# Fitting a minibinder to an enolase C-terminal domain-like protein

An exposed strand edge needs hydrogen-bond partners, nonpolar side chains need shelter from water, and charged groups need solvent or a countercharge. This site, on an enolase C-terminal domain-like protein from Gammaproteobacteria, poses all three problems to a 65-residue minibinder.

Target sequence: ADDKVWVYAAGGYYYPGKDLTKLKAEMQSYLDRGYDVVKMKIGAVPLDEDIRRIEAVLEVVGDGRRLAVDANGRFDIKTAIAYAGAIKKYNLF

Starting binder: SLYVRVELVIDEDSDPNGLDADGLYRVRLTVSDENGLPTAIFTFTTPRRESILSDARELFRALVQ

Here is the predicted structure of the unmutated complex.
């Protein structure tokens, strides 16, 4: 069996009062703890707001390959495709 | 190379055929990097069972192409 384990900090949840400053501080704290990759929730606010959240996290991590996204909303397929196209430029792969 | 997984999501309010309370299939697309780390996870709904794989393929293309 492969002994390598890939671990990321699962965070970036929404809550009342969480602005971009708090989100960035949360992500920085994960890097300070030694995580190479952070994961954030997306899809529960309008797309333009999520883009601002994603870009704020990218300012902290510096590289899209250090950011994983988890869109667990109830998107129909057309909305999911539009969302995917909007974030493709961040090079998460 | 990327790895792709497509899963039908069954939860407590799904019927035996996998339809949710609104009569829709919930599908999870997971895209993983070359090391197997899941980097993009999208859950979406679709009304027809036969559309699941084609919808997932279209979503994957929107993410990477």
């Amino acid at each position: 069996a492969d002994d390598k384990v890939w671990v990321y900090a699962a965070g970036g949840y929404y809550y009342p009062g969480k602005d971009l400053t708090k989100l960035k501080a949360e992500m920085q704290s994960y890097l300070d703890r030694g995580y190479d990759v952070v994961k954030m929730k997306i899809g529960a606010v309008p797309l333009d707001e999520d883009i601002r959240r994603i870009e704020a996290v990218l300012e902290v991590v510096g590289d899209g390959r250090r950011l994983a996204v988890d869109a667990n909303g109830r998107f129909d397929i057309k909305t999911a495709i539009a969302y995917a196209g909007a974030i493709k430029k961040y090079n998460l792969f | 190379s990327l790895y792709v997984r497509v899963e039908l999501v069954i939860d407590e309010d799904s019927d035996p055929n996998g339809l949710d309370a609104d009569g829709l299939y919930r599908v999870r697309l997971t895209v993983s990097d070359e090391n197997g780390l899941p980097t993009a996870i999208f859950t979406f709904t679709t009304p027809r069972r036969e559309s699941i794989l084609s919808d997932a393929r279209e979503l994957f293309r929107a993410l990477v192409q």

All structures and binding effects here are computed, not measured. Each round makes replacements in the incumbent, the best binder design so far.

## Round 1: R26I+L37H+L59F+A62V

Binder R26 lies near the like-charged target R74, and loop residue L37 rests on target W6, Y8 and V37. In the binder's helix, L59 meets target A80 and I81, and A62 also touches I81. Do these replacements favour or disfavour complex formation?

Prediction: Strongly disfavoured. No reliable bound arrangement emerges, and the starting design stays. Helix crowding or poorer loop packing could be responsible, but the effects cannot be separated.

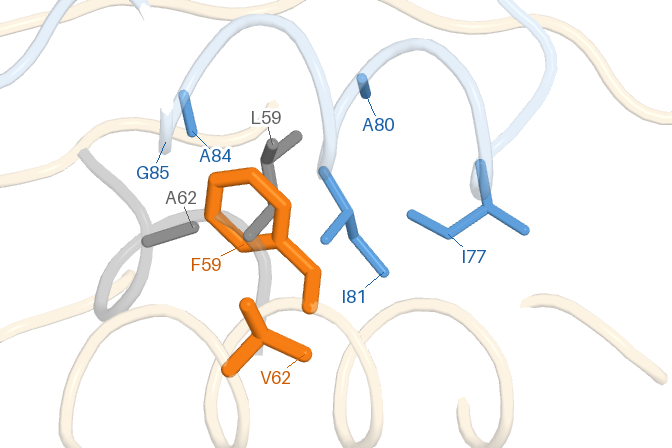
L59F+A62V beside target I77, A80, I81 and A84, with old side chains gray, new ones orange and target residues blue. These views use one predicted model apiece and draw its polar contacts as dashes; the text goes by what most predictions agree on, which may be fewer bonds.

## Round 2: N35R

Binder loop residue N35 lies against target W6. True or false: the N35R variant binds less tightly than the incumbent?

Prediction: False; it is expected to bind more tightly. R35 keeps the W6 contact, lies along target R65 and hydrogen-bonds to its backbone. Binder D33 gains a salt bridge to R65, and binder L63 reaches target I87. Arginine's reach, helped by acidic neighbours, probably outweighs the repulsion between positive charges. N35R is carried forward.

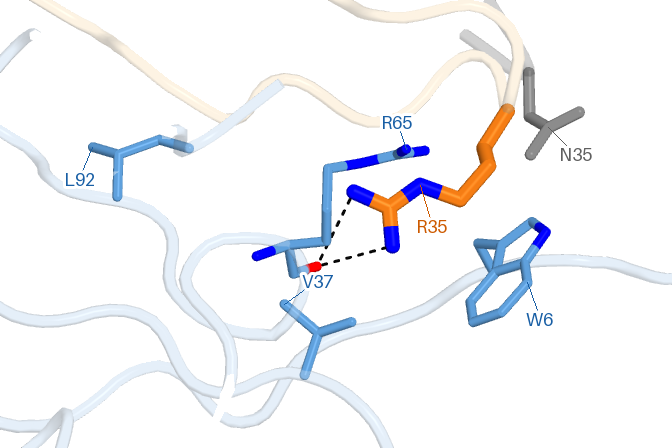
N35R beside target W6, V37, R65 and L92.

## Round 3: V31A+R35E+T39W+I41L

Binder V31 and T39 touch target F93, while R35 contacts target W6 and R65. In the binder's third strand, T39 and I41 pair with the target backbone at V69, and I41 also at A71. What follows for target engagement?

Prediction: Probably much weaker engagement. The variant cannot be placed with confidence and is dropped. Alanine may leave a gap, or tryptophan may obstruct strand pairing; neither is tested alone.

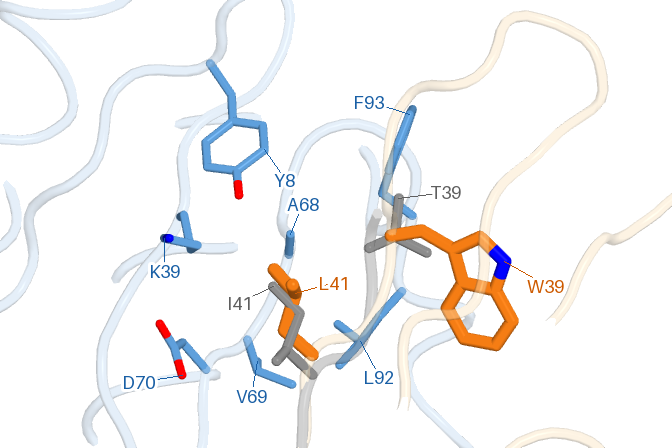
T39W+I41L beside target Y8, V69, D70 and F93.

## Round 4: F42A

F42, on the binder's third strand, nestles among target A71, F75, Y83, A84 and I87. What happens to affinity with F42A?

Prediction: Computed affinity falls sharply. The complex becomes uncertain, so F42 stays. Its ring probably fills a nonpolar pocket between the target's strand and helix, which alanine's methyl group would leave largely empty.

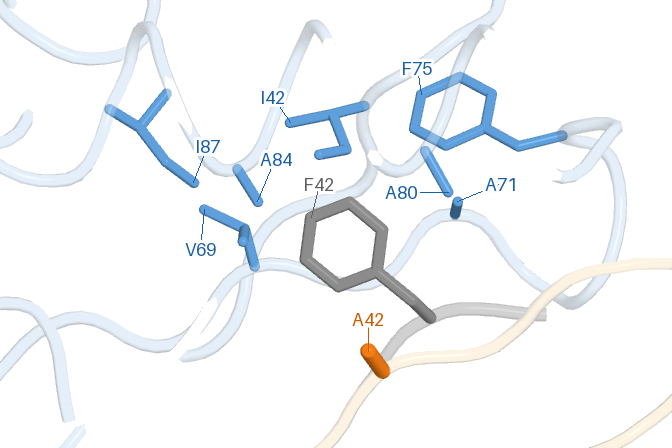
F42A beside target A71, F75, A84 and I87.

## Round 5: A62R

A62, in the binder's helix, sits against target I81. Does A62R make a better, worse or equivalent binder?

Prediction: A far worse binder. The model finds no convincing fit, and alanine is retained. The two helices probably approach too closely here to accommodate a long, charged side chain.

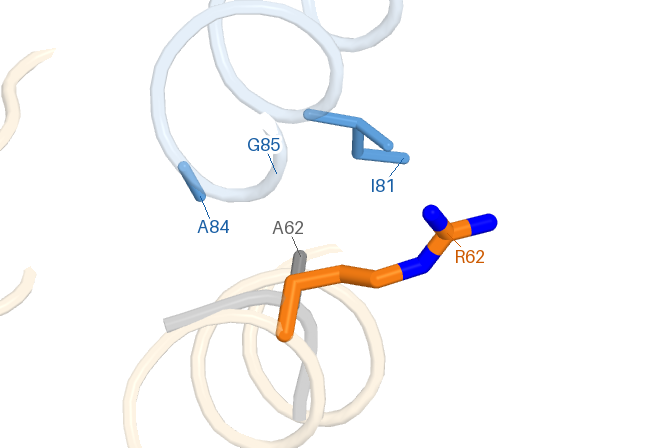
A62R beside target I81, A84 and G85.

## Round 6: L63K

Next along the binder's helix, L63 contacts target A84 and I87. Is complex formation favoured or disfavoured by L63K?

Prediction: Heavily disfavoured. No dependable complex results, and the incumbent stands. Lysine would probably have to shed water from its charged tip against a nonpolar surface that offers little compensation.

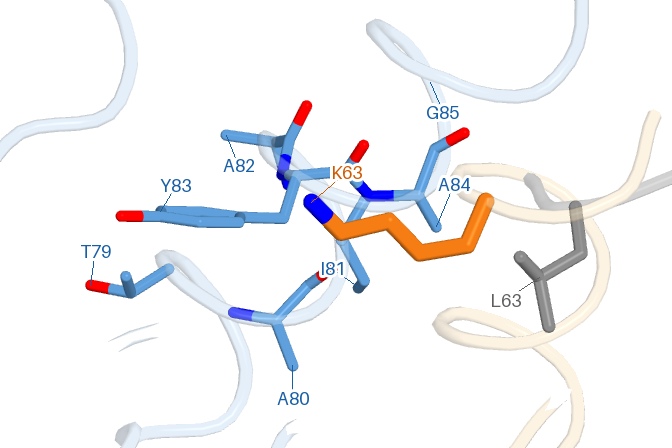
L63K, laid onto the incumbent's pose, near target A80, I81, Y83 and A84.

## Round 7: F44L

Binder F44 projects from the third strand toward target F75 and I77. True or false: the F44L variant binds less tightly than the incumbent?

Prediction: True; modelled binding is much weaker. The variant's position is unresolved, and F44 remains. Leucine is also nonpolar, which suggests that the size or flat aromatic face of phenylalanine matters.

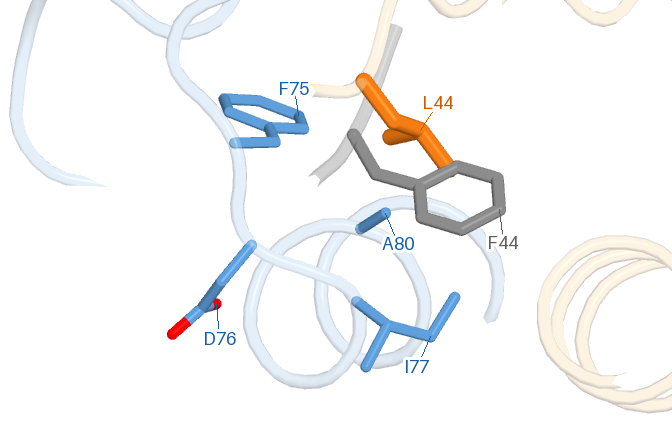
F44L beside target F75, D76, I77 and A80.

## Round 8: D33E

Binder loop residue D33 forms a salt bridge with target R65. What is the consequence of D33E for engagement?

Prediction: Probably weaker engagement. E33 keeps the bridge, and binder T45 gains a backbone hydrogen bond to target I77. However, binder E34 loses its bridge to R65, binder R35 its hydrogen bond to that residue's backbone, and binder D22 its bridge to target R74. The extra methylene may unsettle the polar network despite preserving charge. D33 stays.

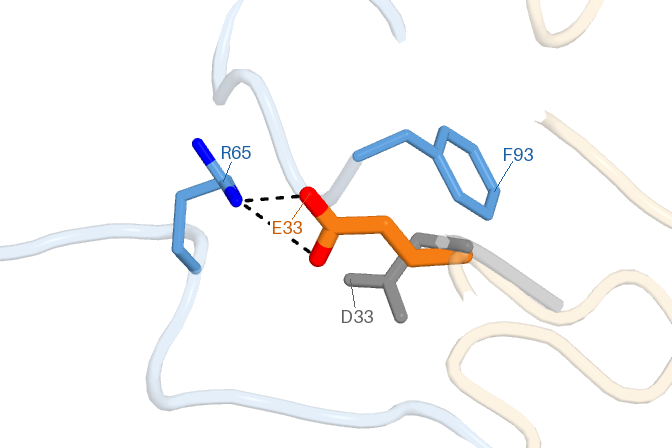
D33E beside target R65 and F93.

## Round 9: R26Q+D33E+R35A+I41T

Binder R26 neighbours target R74, while D33 and R35 engage target R65. Binder I41 pairs with the target strand and leans on its D70. How does affinity respond to these replacements?

Prediction: Modelled affinity falls steeply. The variant has no trustworthy placement and is discarded. It repeats the unfavourable D33E and removes the helpful arginine, though the other changes may also contribute.

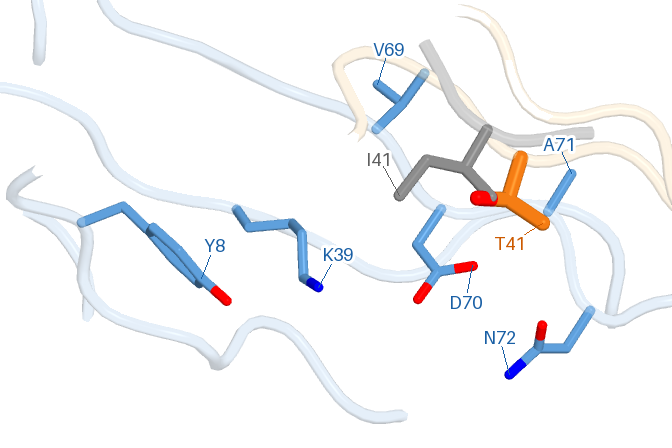
I41T beside target Y8, V69, D70 and A71.

## Round 10: I41M+F42H+T45V+A62E

Binder I41 and T45 hydrogen-bond to the target backbone, T45 at F75. Binder F42 occupies the nonpolar pocket, and A62 touches target I81. Is this variant better, worse or equivalent?

Prediction: A much worse binder. Its contacts cannot be assigned reliably, and nothing is kept. Histidine and glutamate bring polarity to nonpolar surfaces, while valine removes a hydroxyl; any of these might hurt.

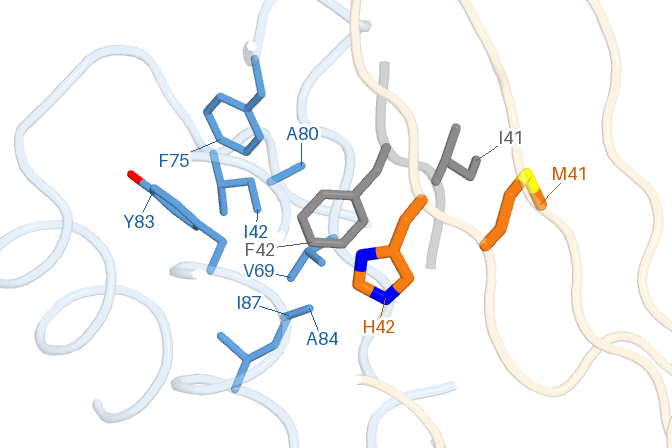
F42H+I41M beside target V69, F75, Y83, A84 and I87.

## Round 11: D20E+R26Y+F44W+E58F

Binder D20 forms a salt bridge with target R74, near binder R26. Binder F44 meets target F75 and I77, and helix residue E58 touches target I81. Does this combination favour or disfavour complex formation?

Prediction: Strongly disfavoured. No clear binding mode appears, so the incumbent remains. The bulky new rings may crowd the interface, but no single replacement can be blamed.

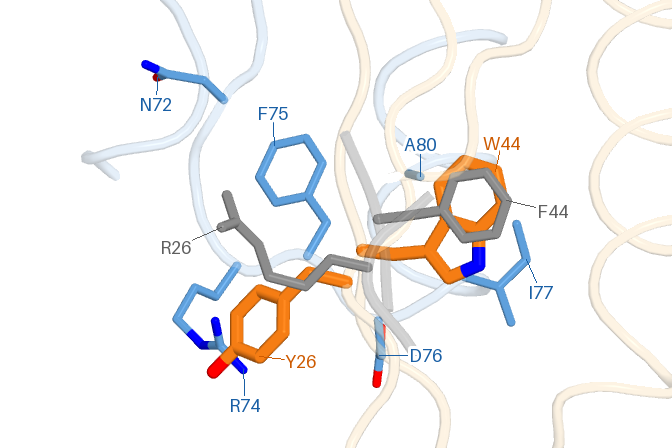
F44W+R26Y, laid onto the incumbent's pose, near target R74, F75 and I77.

## Round 12: L63W

The binder's helical L63 rests on target A84 and I87. True or false: the L63W variant binds less tightly than the incumbent?

Prediction: True; far weaker binding is expected. The bound geometry is uncertain, and leucine stays. Since both lysine and tryptophan fare badly, this position seems to require moderate size as well as nonpolar character.

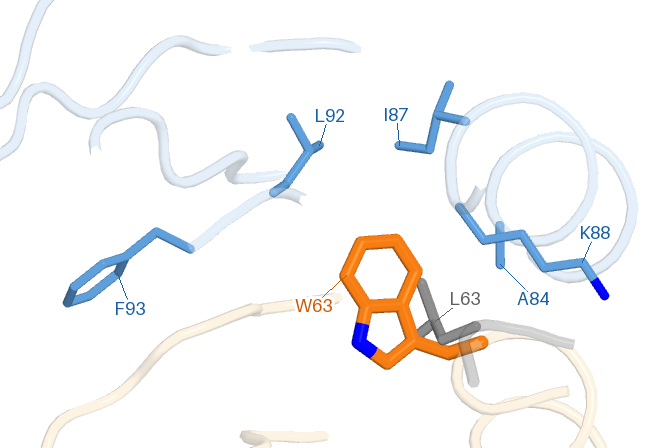
L63W beside target A84, I87, K88, L92 and F93.

## Round 13: D33V+L37A+I41L+T43I

Binder D33 bridges to target R65, and L37 covers target W6, Y8 and V37. The binder's paired strand sets I41 against target D70 and T43 against target N72. What do these replacements mean for engagement?

Prediction: Probably far weaker engagement. The variant yields no credible complex and is set aside. Lost charge and reduced loop packing are plausible causes, although the strand changes could matter too.

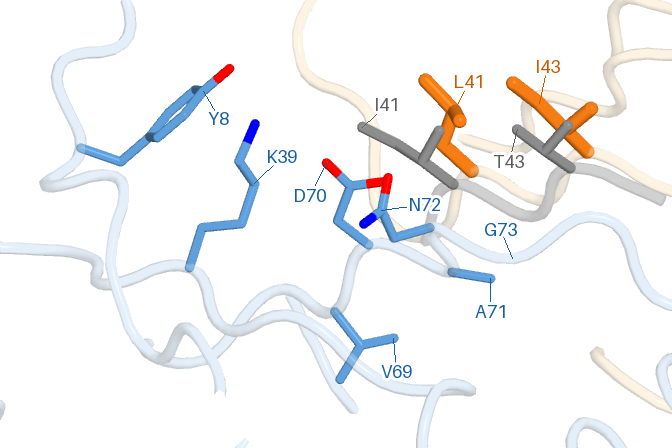
T43I+I41L beside target V69, D70, A71 and N72.

## Round 14: L2W+D33Y+T45I+D55M

Binder L2 touches target F93, and D33 pairs with target R65. Binder T45 hydrogen-bonds to target F75, while helical D55 contacts target I77. What happens to affinity when all four change?

Prediction: Computed affinity drops greatly. Docking is too uncertain to show why, and the incumbent holds. Removing the D33 charge and T45 hydroxyl may contribute.

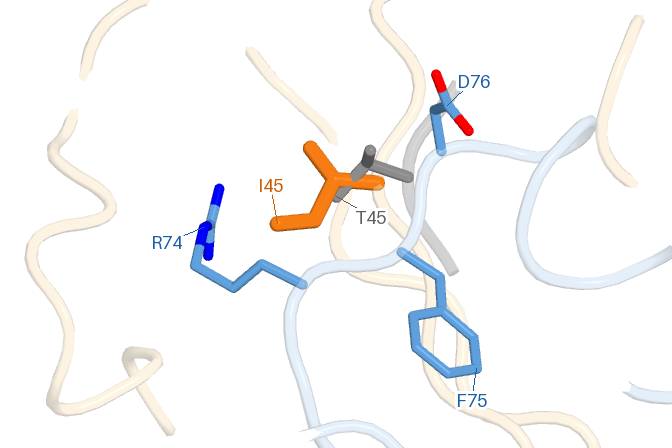
T45I, laid onto the incumbent's pose, near target R74, F75 and D76.

## Round 15: T39M

Binder strand residue T39 pairs with target V69, hydrogen-bonds to the backbone of target L92 and touches target F93. Is the T39M variant better, worse or equivalent?

Prediction: A better binder. M39 preserves the V69 pairing and F93 contact while reaching target R65, L67 and A68. The L92 hydrogen bond disappears, as does binder R35's packing against R65. Methionine's flexible chain probably buries enough surface to repay those losses, fitting where round 3's rigid tryptophan may not. T39M is carried forward.

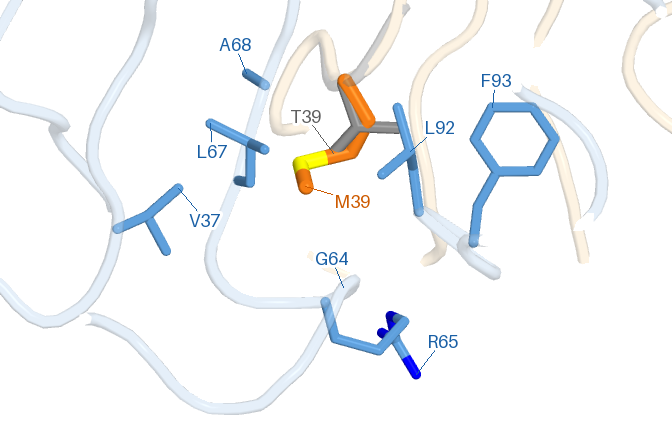
T39M beside target R65, L67, A68, L92 and F93.

## Round 16: A40V+L53Q+E58R+L59I

Binder strand residue A40 only grazes target V69 and F93. In the binder's helix, L53 makes no lasting target contact, E58 touches target I81, and L59 meets target A80 and I81. Is complex formation favoured or disfavoured?

Prediction: Favoured. V40 settles against target V69, L92 and F93, R58 keeps the I81 contact, and I59 now meets target I77 and A80. Q53 still has no regular partner. Binder T43 gains a backbone hydrogen bond to target F75, T45 reaches target R74, and A62 meets target A84, while F44 loses target I77. Fuller packing may explain the gain, but no replacement earns individual credit. All four are kept.

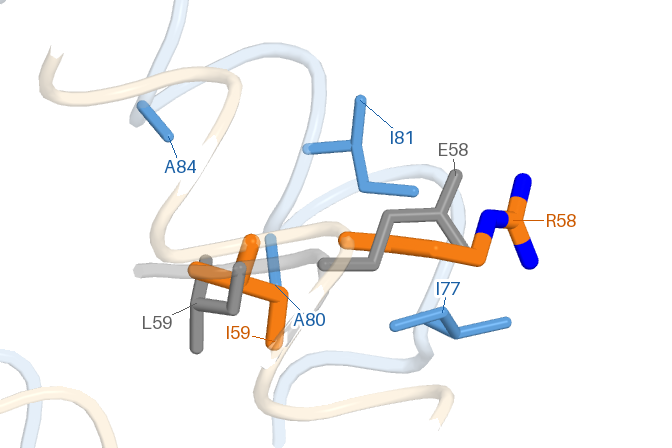
L59I+E58R beside target I77, A80, I81 and A84.

## The final design: N35R+T39M+A40V+L53Q+E58R+L59I

The round 16 variant is the overall best. It is predicted to bind far better than the starting design, through a confidently modelled interface.

Final binder: SLYVRVELVIDEDSDPNGLDADGLYRVRLTVSDERGLPMVIFTFTTPRRESIQSDARRIFRALVQ

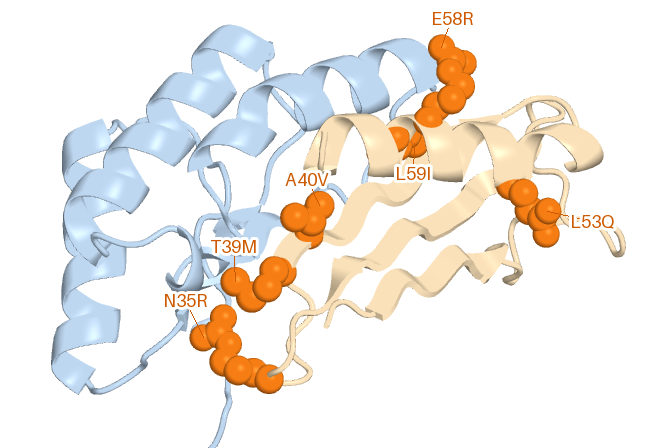
The final complex, with the target pale blue, the binder pale orange and side chains differing from the start as orange spheres.

## What this target wants

The predictions favour a binder whose residues 39 to 45 pair with the target backbone from V69 to F75, with closely fitted nonpolar side chains alongside. Phenylalanine suits binder positions 42 and 44, and flexible methionine suits 39. Valine at 40 and isoleucine at 59 are supported only as part of a group.

Against the target helix, they favour small alanine at binder position 62 and medium-sized, nonpolar leucine at 63. Around target R65, they favour a binder loop with short, acidic D33 and long, hydrogen-bonding R35. The changes to avoid are shrinking either phenylalanine, putting long charged residues at 62 or 63, placing a bulky ring at 63, and lengthening the acid at 33.